A helical minibinder against a STAS/SEC14 domain-containing protein

The starting design was a 75-residue minibinder that rested its second and third helices against a STAS/SEC14 domain-containing protein from Hyphomicrobiales. All structures and binding outcomes here were computed, and none was measured.

Target sequence: MLDVVAGLPIGVFGLTANGTVIAQDITQALERARAESQKQSGLIVFVDPDLDGYLSEIVSALDTASGAEPAQFINWALVVADDAVSEAEQFRERGKLRIFAQSRRGDALAWAAQ

Starting design: SYKRRRVDKYDAIFKSLLEQGEGIETEEYLAHAKFVKNWIKGLKQALDNGIEFDVLLLDDLEYNLVKLKEIIDAN

The two are predicted to dock like this:
């Protein structure tokens, strides 16, 4: 399930991913964000420790979307558990998605807002 | 009220940091200051509209105020 995160910097769109999340959920959330008609500088996605698998689908969908033209966001951040960073990096390909450890979530927010 | 008080505290700290950083023109400083400014604005909008947000975001904001201070002190 994807939930919108409130209280982020102006221009940053945020999601929390928990439970079961598939690539279609990511695509639908991004289409809804686009329909808001607001120019947004960054995307940040927080992966909850309770995620019920499918990290590869989240990473692949976000990384693919991050490489699309025209780009929907300037900066694309994914925050994962510290011990999941290496796995998440293996699923990245040619996009602009940047992976951050949960222990670095403050840095992830700073980058997404640039 | 607790969230509002913390946001107001951080807003005051941020304004003091902007005074200390007056004249710094590095891209790093300007970008980080804009980031914090937009974040405090986003938090205030959430509070004004009665929208709940995770209090951990206030800890993240404090972390990034410390980072802004570090950027200023490096100049």
């Amino acid at each position: 399930m994807l939930d919108v995160v409130a209280g982020l910097p102006i221009g940053v769109f945020g999601l929390t991913a928990n439970g079961t999340v598939i690539a279609q959920d990511i695509t639908q959330a991004l289409e809804r964000a686009r329909a808001e008609s607001q120019k947004q500088s960054g995307l940040i996605v927080f992966v909850d420790p309770d995620l019920d698998g499918y990290l590869s689908e989240i990473v692949s969908a976000l990384d693919t979307a991050s490489g699309a033209e025209p780009a929907q966001f300037i900066n694309w951040a994914l925050v994962v558990a510290d011990d999941a960073v290496s796995e998440a990096e293996q699923f990245r390909e040619r996009g602009k998605l940047r992976i951050f450890a949960q222990s670095r979530r403050g840095d992830a927010l700073a980058w997404a807002a640039q | 009220s607790y969230k509002r008080r913390r946001v107001d505290k951080y807003d005051a700290i941020f304004k003091s940091l902007l005074e200390q950083g007056e004249g710094i023109e590095t891209e790093e400083y300007l970008a980080h200051a804009k980031f914090v400014k937009n974040w405090i604005k986003g938090l205030k909008q959430a509070l004004d509209n009665g929208i709940e947000f995770d209090v951990l975001l206030l800890d993240d904001l404090e972390y990034n105020l410390v980072k802004l201070k570090e950027i200023i002190d490096a100049n």

The site comprised a target loop, Ala6 to Ile10, and a helix running through Arg105 to Ala113. From the binder's second helix, Phe35 and Trp39 lay across both, Asn38 and Lys41 met Ile10, and Leu43 touched Gly7. Phe53, in a binder loop, and Leu57, in the third helix, also covered the target loop, while Asp60, Tyr63 and Asn64 made polar contacts with the target helix. Below, changed residues are always the binder's, and each trial is compared with the working design, the best up to that point.

The first trial made the change Leu43Asn, where leucine had rested against target Gly7. The modelled interaction became much weaker, and no reliable pose emerged. Glycine leaves its backbone exposed for close packing, and a short, polar amide probably covered it poorly or unsettled the binder's own core.

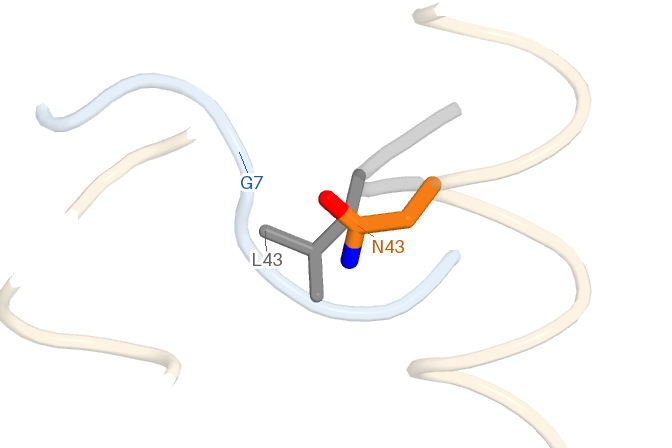
Leu43Asn beside target Gly7, with the old side chain gray, the new one orange and target residues blue. Throughout, dashed lines are the polar contacts of just the one model drawn; some don't hold up in repeat predictions, and the text doesn't count them.

Trial 2 paired Leu43Asn with Val66Lys, at a third-helix position lacking steady target contact. The pair was expected to hurt severely, and the binder again could not be placed with confidence. Asn43 alone had already done as much, so this said little about Lys66.

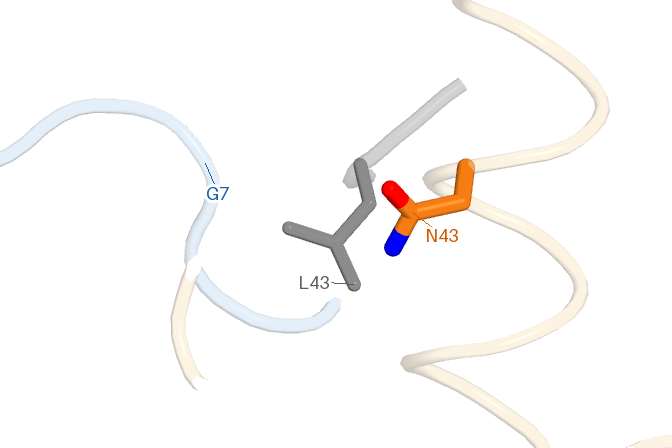
Leu43Asn and target Gly7.

In trial 3, Asn38Asp altered a residue that lay against target Ile10 and shared a backbone-to-backbone hydrogen bond with it. Predicted binding stayed level. Aspartate kept both contacts, plausibly because it is similar in shape and the bond needs only main-chain atoms.

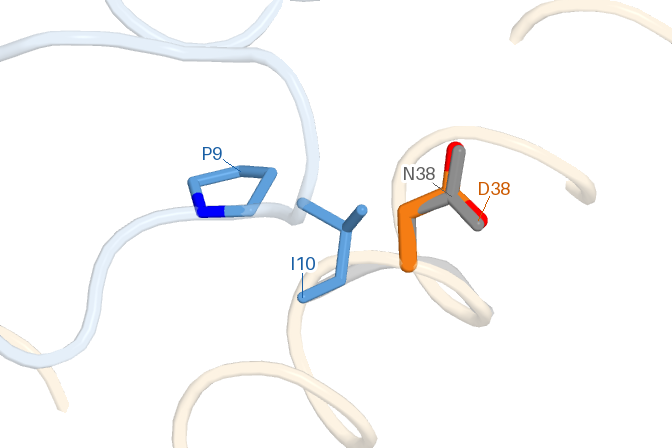
Asn38Asp with target Pro9 and Ile10.

Trial 4 replaced the leucine over target Gly7 through Leu43Met. The modelled interaction was essentially unchanged. Methionine still covered Gly7, although binder Tyr63 stopped packing against target Asp107. Another sizeable nonpolar side chain apparently served equally well.

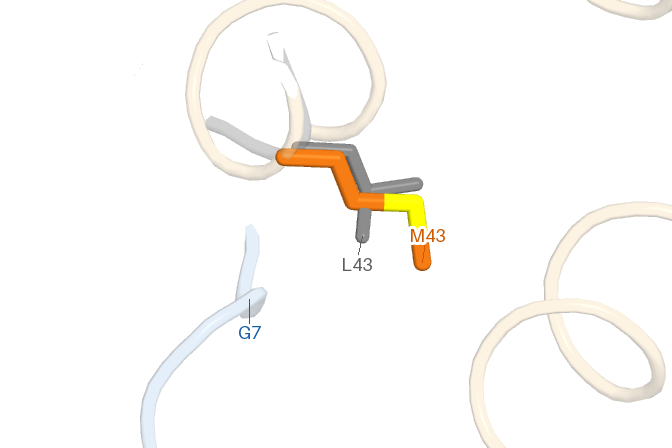
Leu43Met next to target Gly7.

Trial 5 combined Glu52Trp, at a loop residue grazing target Ala6, with Asn64Leu, at one hydrogen-bonded to the backbone of target Gly106. The modelled interaction weakened sharply. Trp52 still only grazed Ala6, and Leu64 had no steady contact. Binder Tyr63 lost its packing on Gly106 and its hydrogen bond to Asp107, while Asn38 lost its packing on Ile10. Leucine's side chain cannot hydrogen-bond, which may have loosened this edge, but neither change was tested alone.

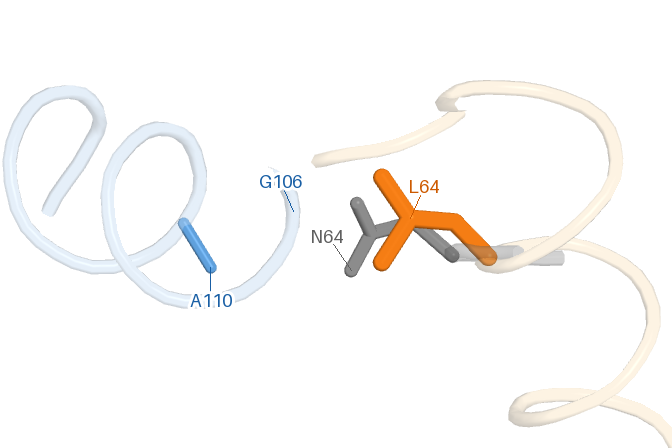
Asn64Leu with target Gly106 and Ala110.

For trial 6, Leu30Lys in the second helix accompanied Val66Lys in the third. Neither old residue touched the target steadily. The modelled interaction grew stronger, and both changes entered the working design. The lysines made no steady contact either, so the contacts did not explain the gain. Lysine may have suited the binder's surface better, but the credit could not be divided.

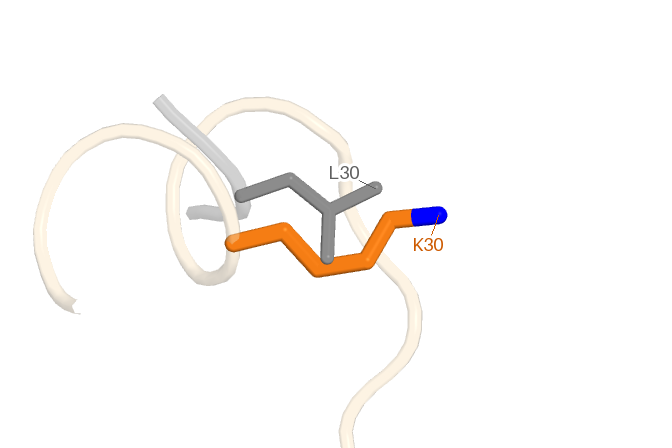
Leu30Lys, with no target residue close enough to draw.

Trial 7 applied Leu43Asn, at the Gly7 contact, to this new working design. It was expected to hurt greatly, and no dependable pose was found. The lysines evidently could not offset the loss of a nonpolar residue here.

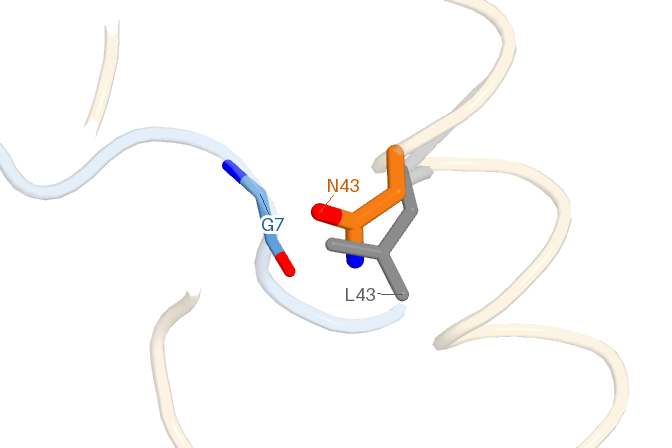
Leu43Asn near target Gly7, with the variant laid onto the earlier design's pose.

Trial 8 made two second-helix changes, Phe35Arg and Gly42His. Phe35 had covered target Pro9, Leu109, Ala110 and Ala113, while Gly42 skimmed Gly7, Leu8 and Ile10. The modelled interaction became far weaker, leaving the pose uncertain. Arginine may have put charge on a nonpolar patch, histidine may have crowded the target loop, or both.

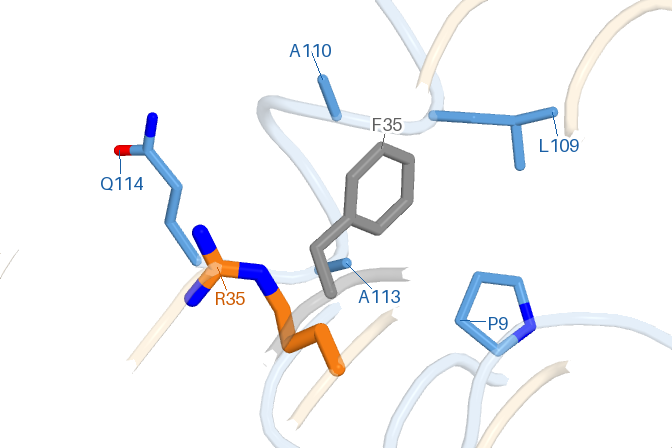
Phe35Arg with target Pro9, Leu109, Ala110 and Ala113.

In trial 9, Ala31Ser altered a second-helix residue with no steady target contact. It was expected neither to help nor to hurt. Serine merely brushed target Gln114, probably too lightly to matter.

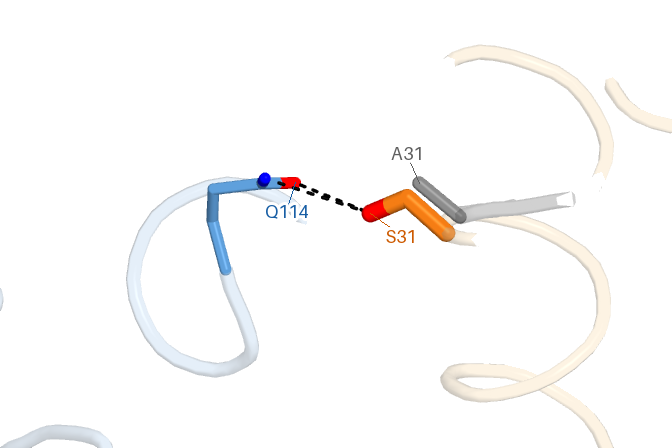
Ala31Ser beside target Gln114.

Trial 10 tested Trp39Phe. The tryptophan had hydrogen-bonded to the backbone of target Gly7 and packed against Leu8, Pro9 and Leu109. The change was expected to help, and it joined the working design. Phenylalanine kept Pro9 and Leu109 but gave up Leu8 and the hydrogen bond, and binder Phe53 lost contact with Gly7. The smaller ring perhaps fitted more comfortably between loop and helix, though the lost contacts themselves offered no explanation.

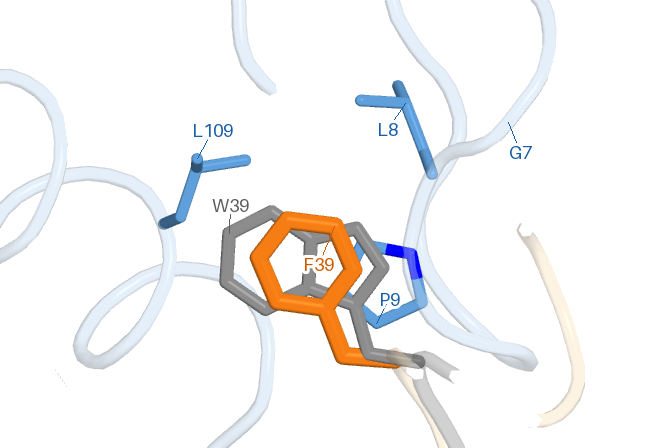
Trp39Phe with target Gly7, Leu8, Pro9 and Leu109.

Trial 11 brought together Phe35Tyr, on the patch around target Pro9 and Ala110, and Lys41Arg, where lysine lay against target Ile10. The modelled interaction got weaker. Both new residues kept the old contacts, leaving the cause unclear. Tyrosine's hydroxyl may have been awkward in nonpolar surroundings, but the arginine could also have been responsible.

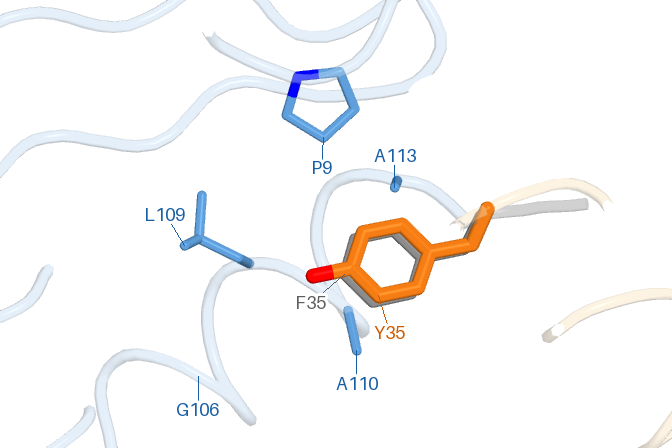
Phe35Tyr with target Pro9, Leu109, Ala110 and Ala113.

Trial 12 combined Glu25Lys, in a loop without steady target contact, with Phe35Leu on that same patch. Predicted binding held about even. Lys25 stayed clear of the target, and Leu35 retained Pro9 and Ala110 while losing Leu109 and Ala113. Nonpolar character seemed more important than a ring here, unless Lys25 masked a loss.

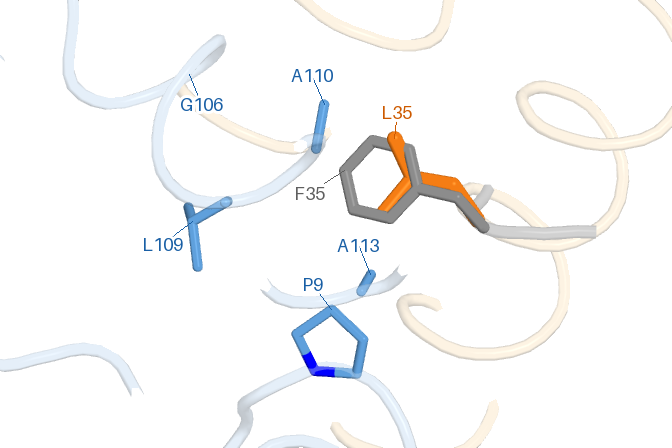
Phe35Leu with target Pro9, Leu109, Ala110 and Ala113.

In trial 13, Ala46Tyr enlarged a second-helix residue that had just reached target Gly7. The modelled interaction became much weaker. Yet tyrosine packed against Ala6 and Gly7, and binder Phe53 regained Gly7. The bulky ring probably crowded a space suited to alanine, so added contact need not mean a better fit.

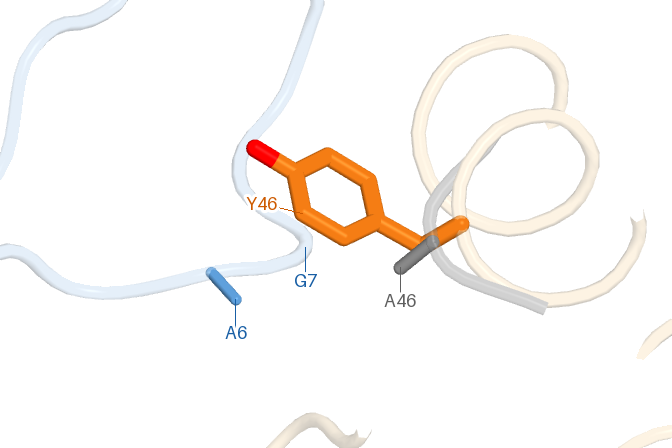
Ala46Tyr against target Ala6 and Gly7.

Trial 14 joined Ala31Glu with Leu56Val. By then Ala31 lightly touched target Gln114, and Leu56, in the third helix, leaned on target Arg105. The modelled interaction scarcely moved. Both contacts persisted, suggesting that these positions had room for variation.

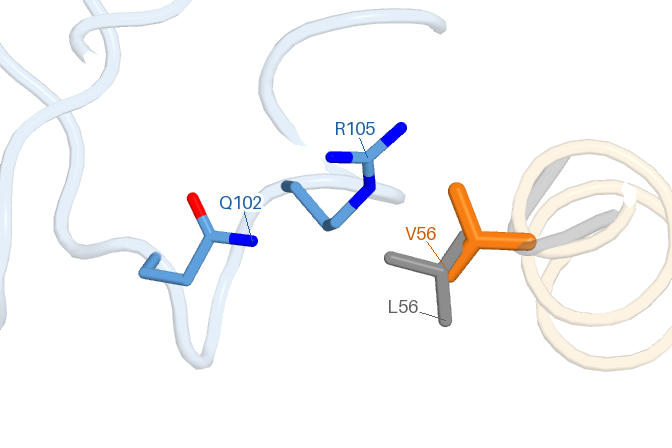
Leu56Val with target Gln102 and Arg105.

Trial 15 placed Leu43Phe at the contact with target Gly7. No appreciable effect on binding was predicted. Phenylalanine covered Gly7, and binder Phe39, Phe53 and Asp60 gained contact with target Leu8, Gly7 and Gly106, respectively. As with methionine, keeping the position nonpolar appeared sufficient.

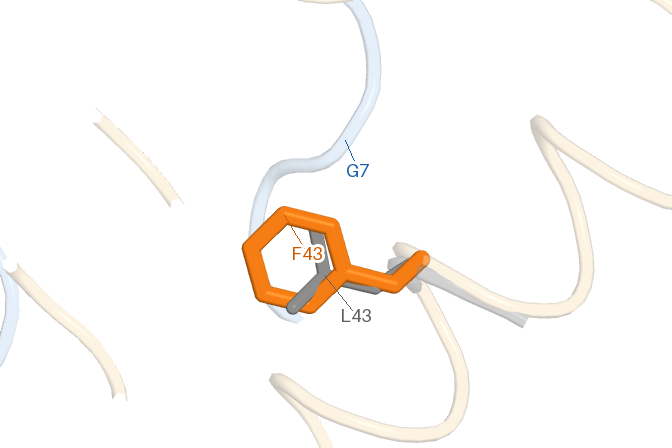
Leu43Phe beside target Gly7.

In trial 16, Glu52Asp shortened the loop residue that grazed target Ala6. The modelled interaction remained much the same. Aspartate kept the charge and the glancing contact, so presumably little was disturbed.

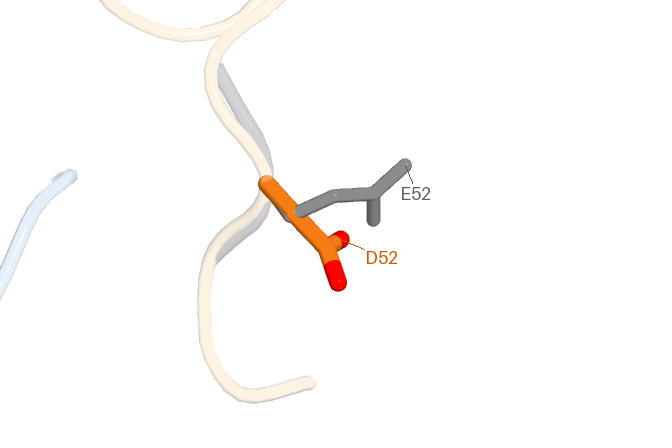
Glu52Asp, with no target residue near enough to show.

Trial 17 tried Leu56Tyr where leucine leaned on target Arg105. The expected effect was neutral. Tyrosine only brushed Arg105, which suggested that close packing from this position contributed little.

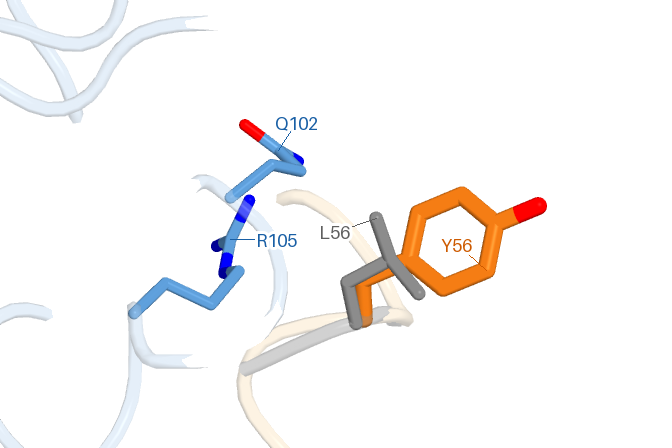
Leu56Tyr with target Gln102 and Arg105.

Trial 18 combined Phe53Leu and Asp60Tyr. Phe53 had rested on target Ala6, while Asp60 lay against Arg105 and Leu109 and formed a salt bridge with Arg105. Together the changes were expected to hurt badly, and no trustworthy pose resulted. Replacing the arginine's charged partner with a bulky neutral ring was a plausible cause, although Leu53 may have contributed.

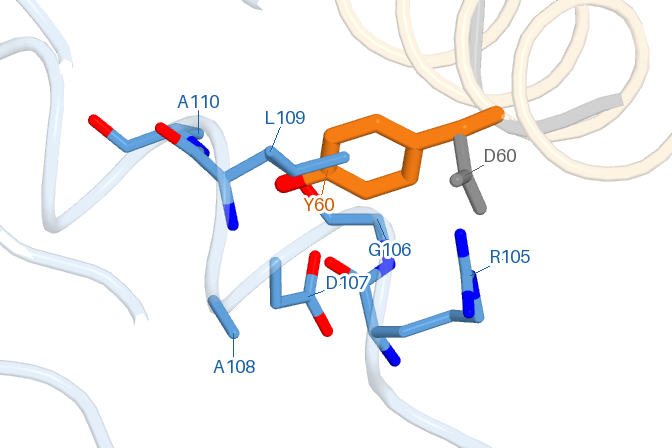
Asp60Tyr near target Arg105, Gly106 and Leu109, with the variant laid onto the earlier design's pose.

Trial 19 made the change Leu57Tyr, where leucine packed against target Gly7 and Leu8. The modelled interaction weakened. Tyrosine kept those contacts and also reached target Phe46 and Arg105. Binder Phe53 shifted from Ala6 to Gly7, Ile51 met Ala6, and Asp60 touched Gly106. The larger residue may have pushed its neighbours into a poorer arrangement.

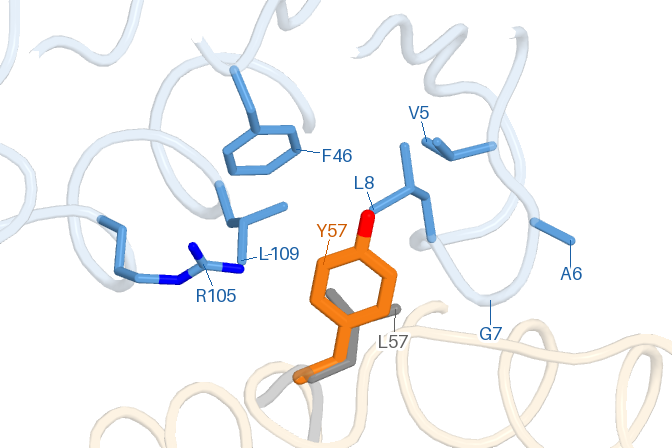
Leu57Tyr with target Gly7, Leu8, Phe46 and Arg105.

The best design overall came from trial 10 and carried Leu30Lys, Val66Lys and Trp39Phe. Its modelled interaction was much stronger than the starting design's, and its interface was predicted with confidence.

Final design: SYKRRRVDKYDAIFKSLLEQGEGIETEEYKAHAKFVKNFIKGLKQALDNGIEFDVLLLDDLEYNLKKLKEIIDAN

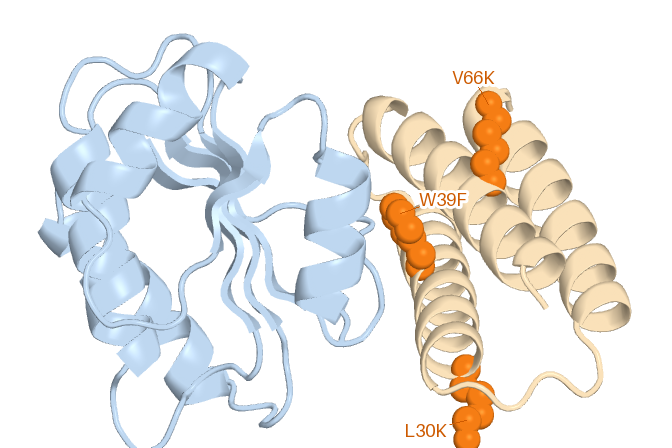
The final complex, with the target pale blue, the binder pale orange and side chains that differ from the start as orange spheres.

For this target, the predictions favor nonpolar cover of the loop and adjoining helix. Over target Pro9 and Leu109, they prefer phenylalanine to tryptophan at binder position 39, with phenylalanine or perhaps leucine at 35. Over target Gly7, position 43 accepts leucine, methionine or phenylalanine, but not asparagine. Nearby, they favor alanine at 46 and leucine at 57, where tyrosine added contacts yet weakened predicted binding.

Along the target helix, the favored design keeps Asp60 paired with Arg105, Tyr63 hydrogen-bonded to Asp107 and Asn64 to the Gly106 backbone, although none was tested alone. Position 38 holds target Ile10 with either asparagine or aspartate. Paired changes also caution against polar or charged groups at 35 and bulk at 42. Positions 31 and 56 appear tolerant, and lysines at 30 and 66, away from the interface, are favored as a pair.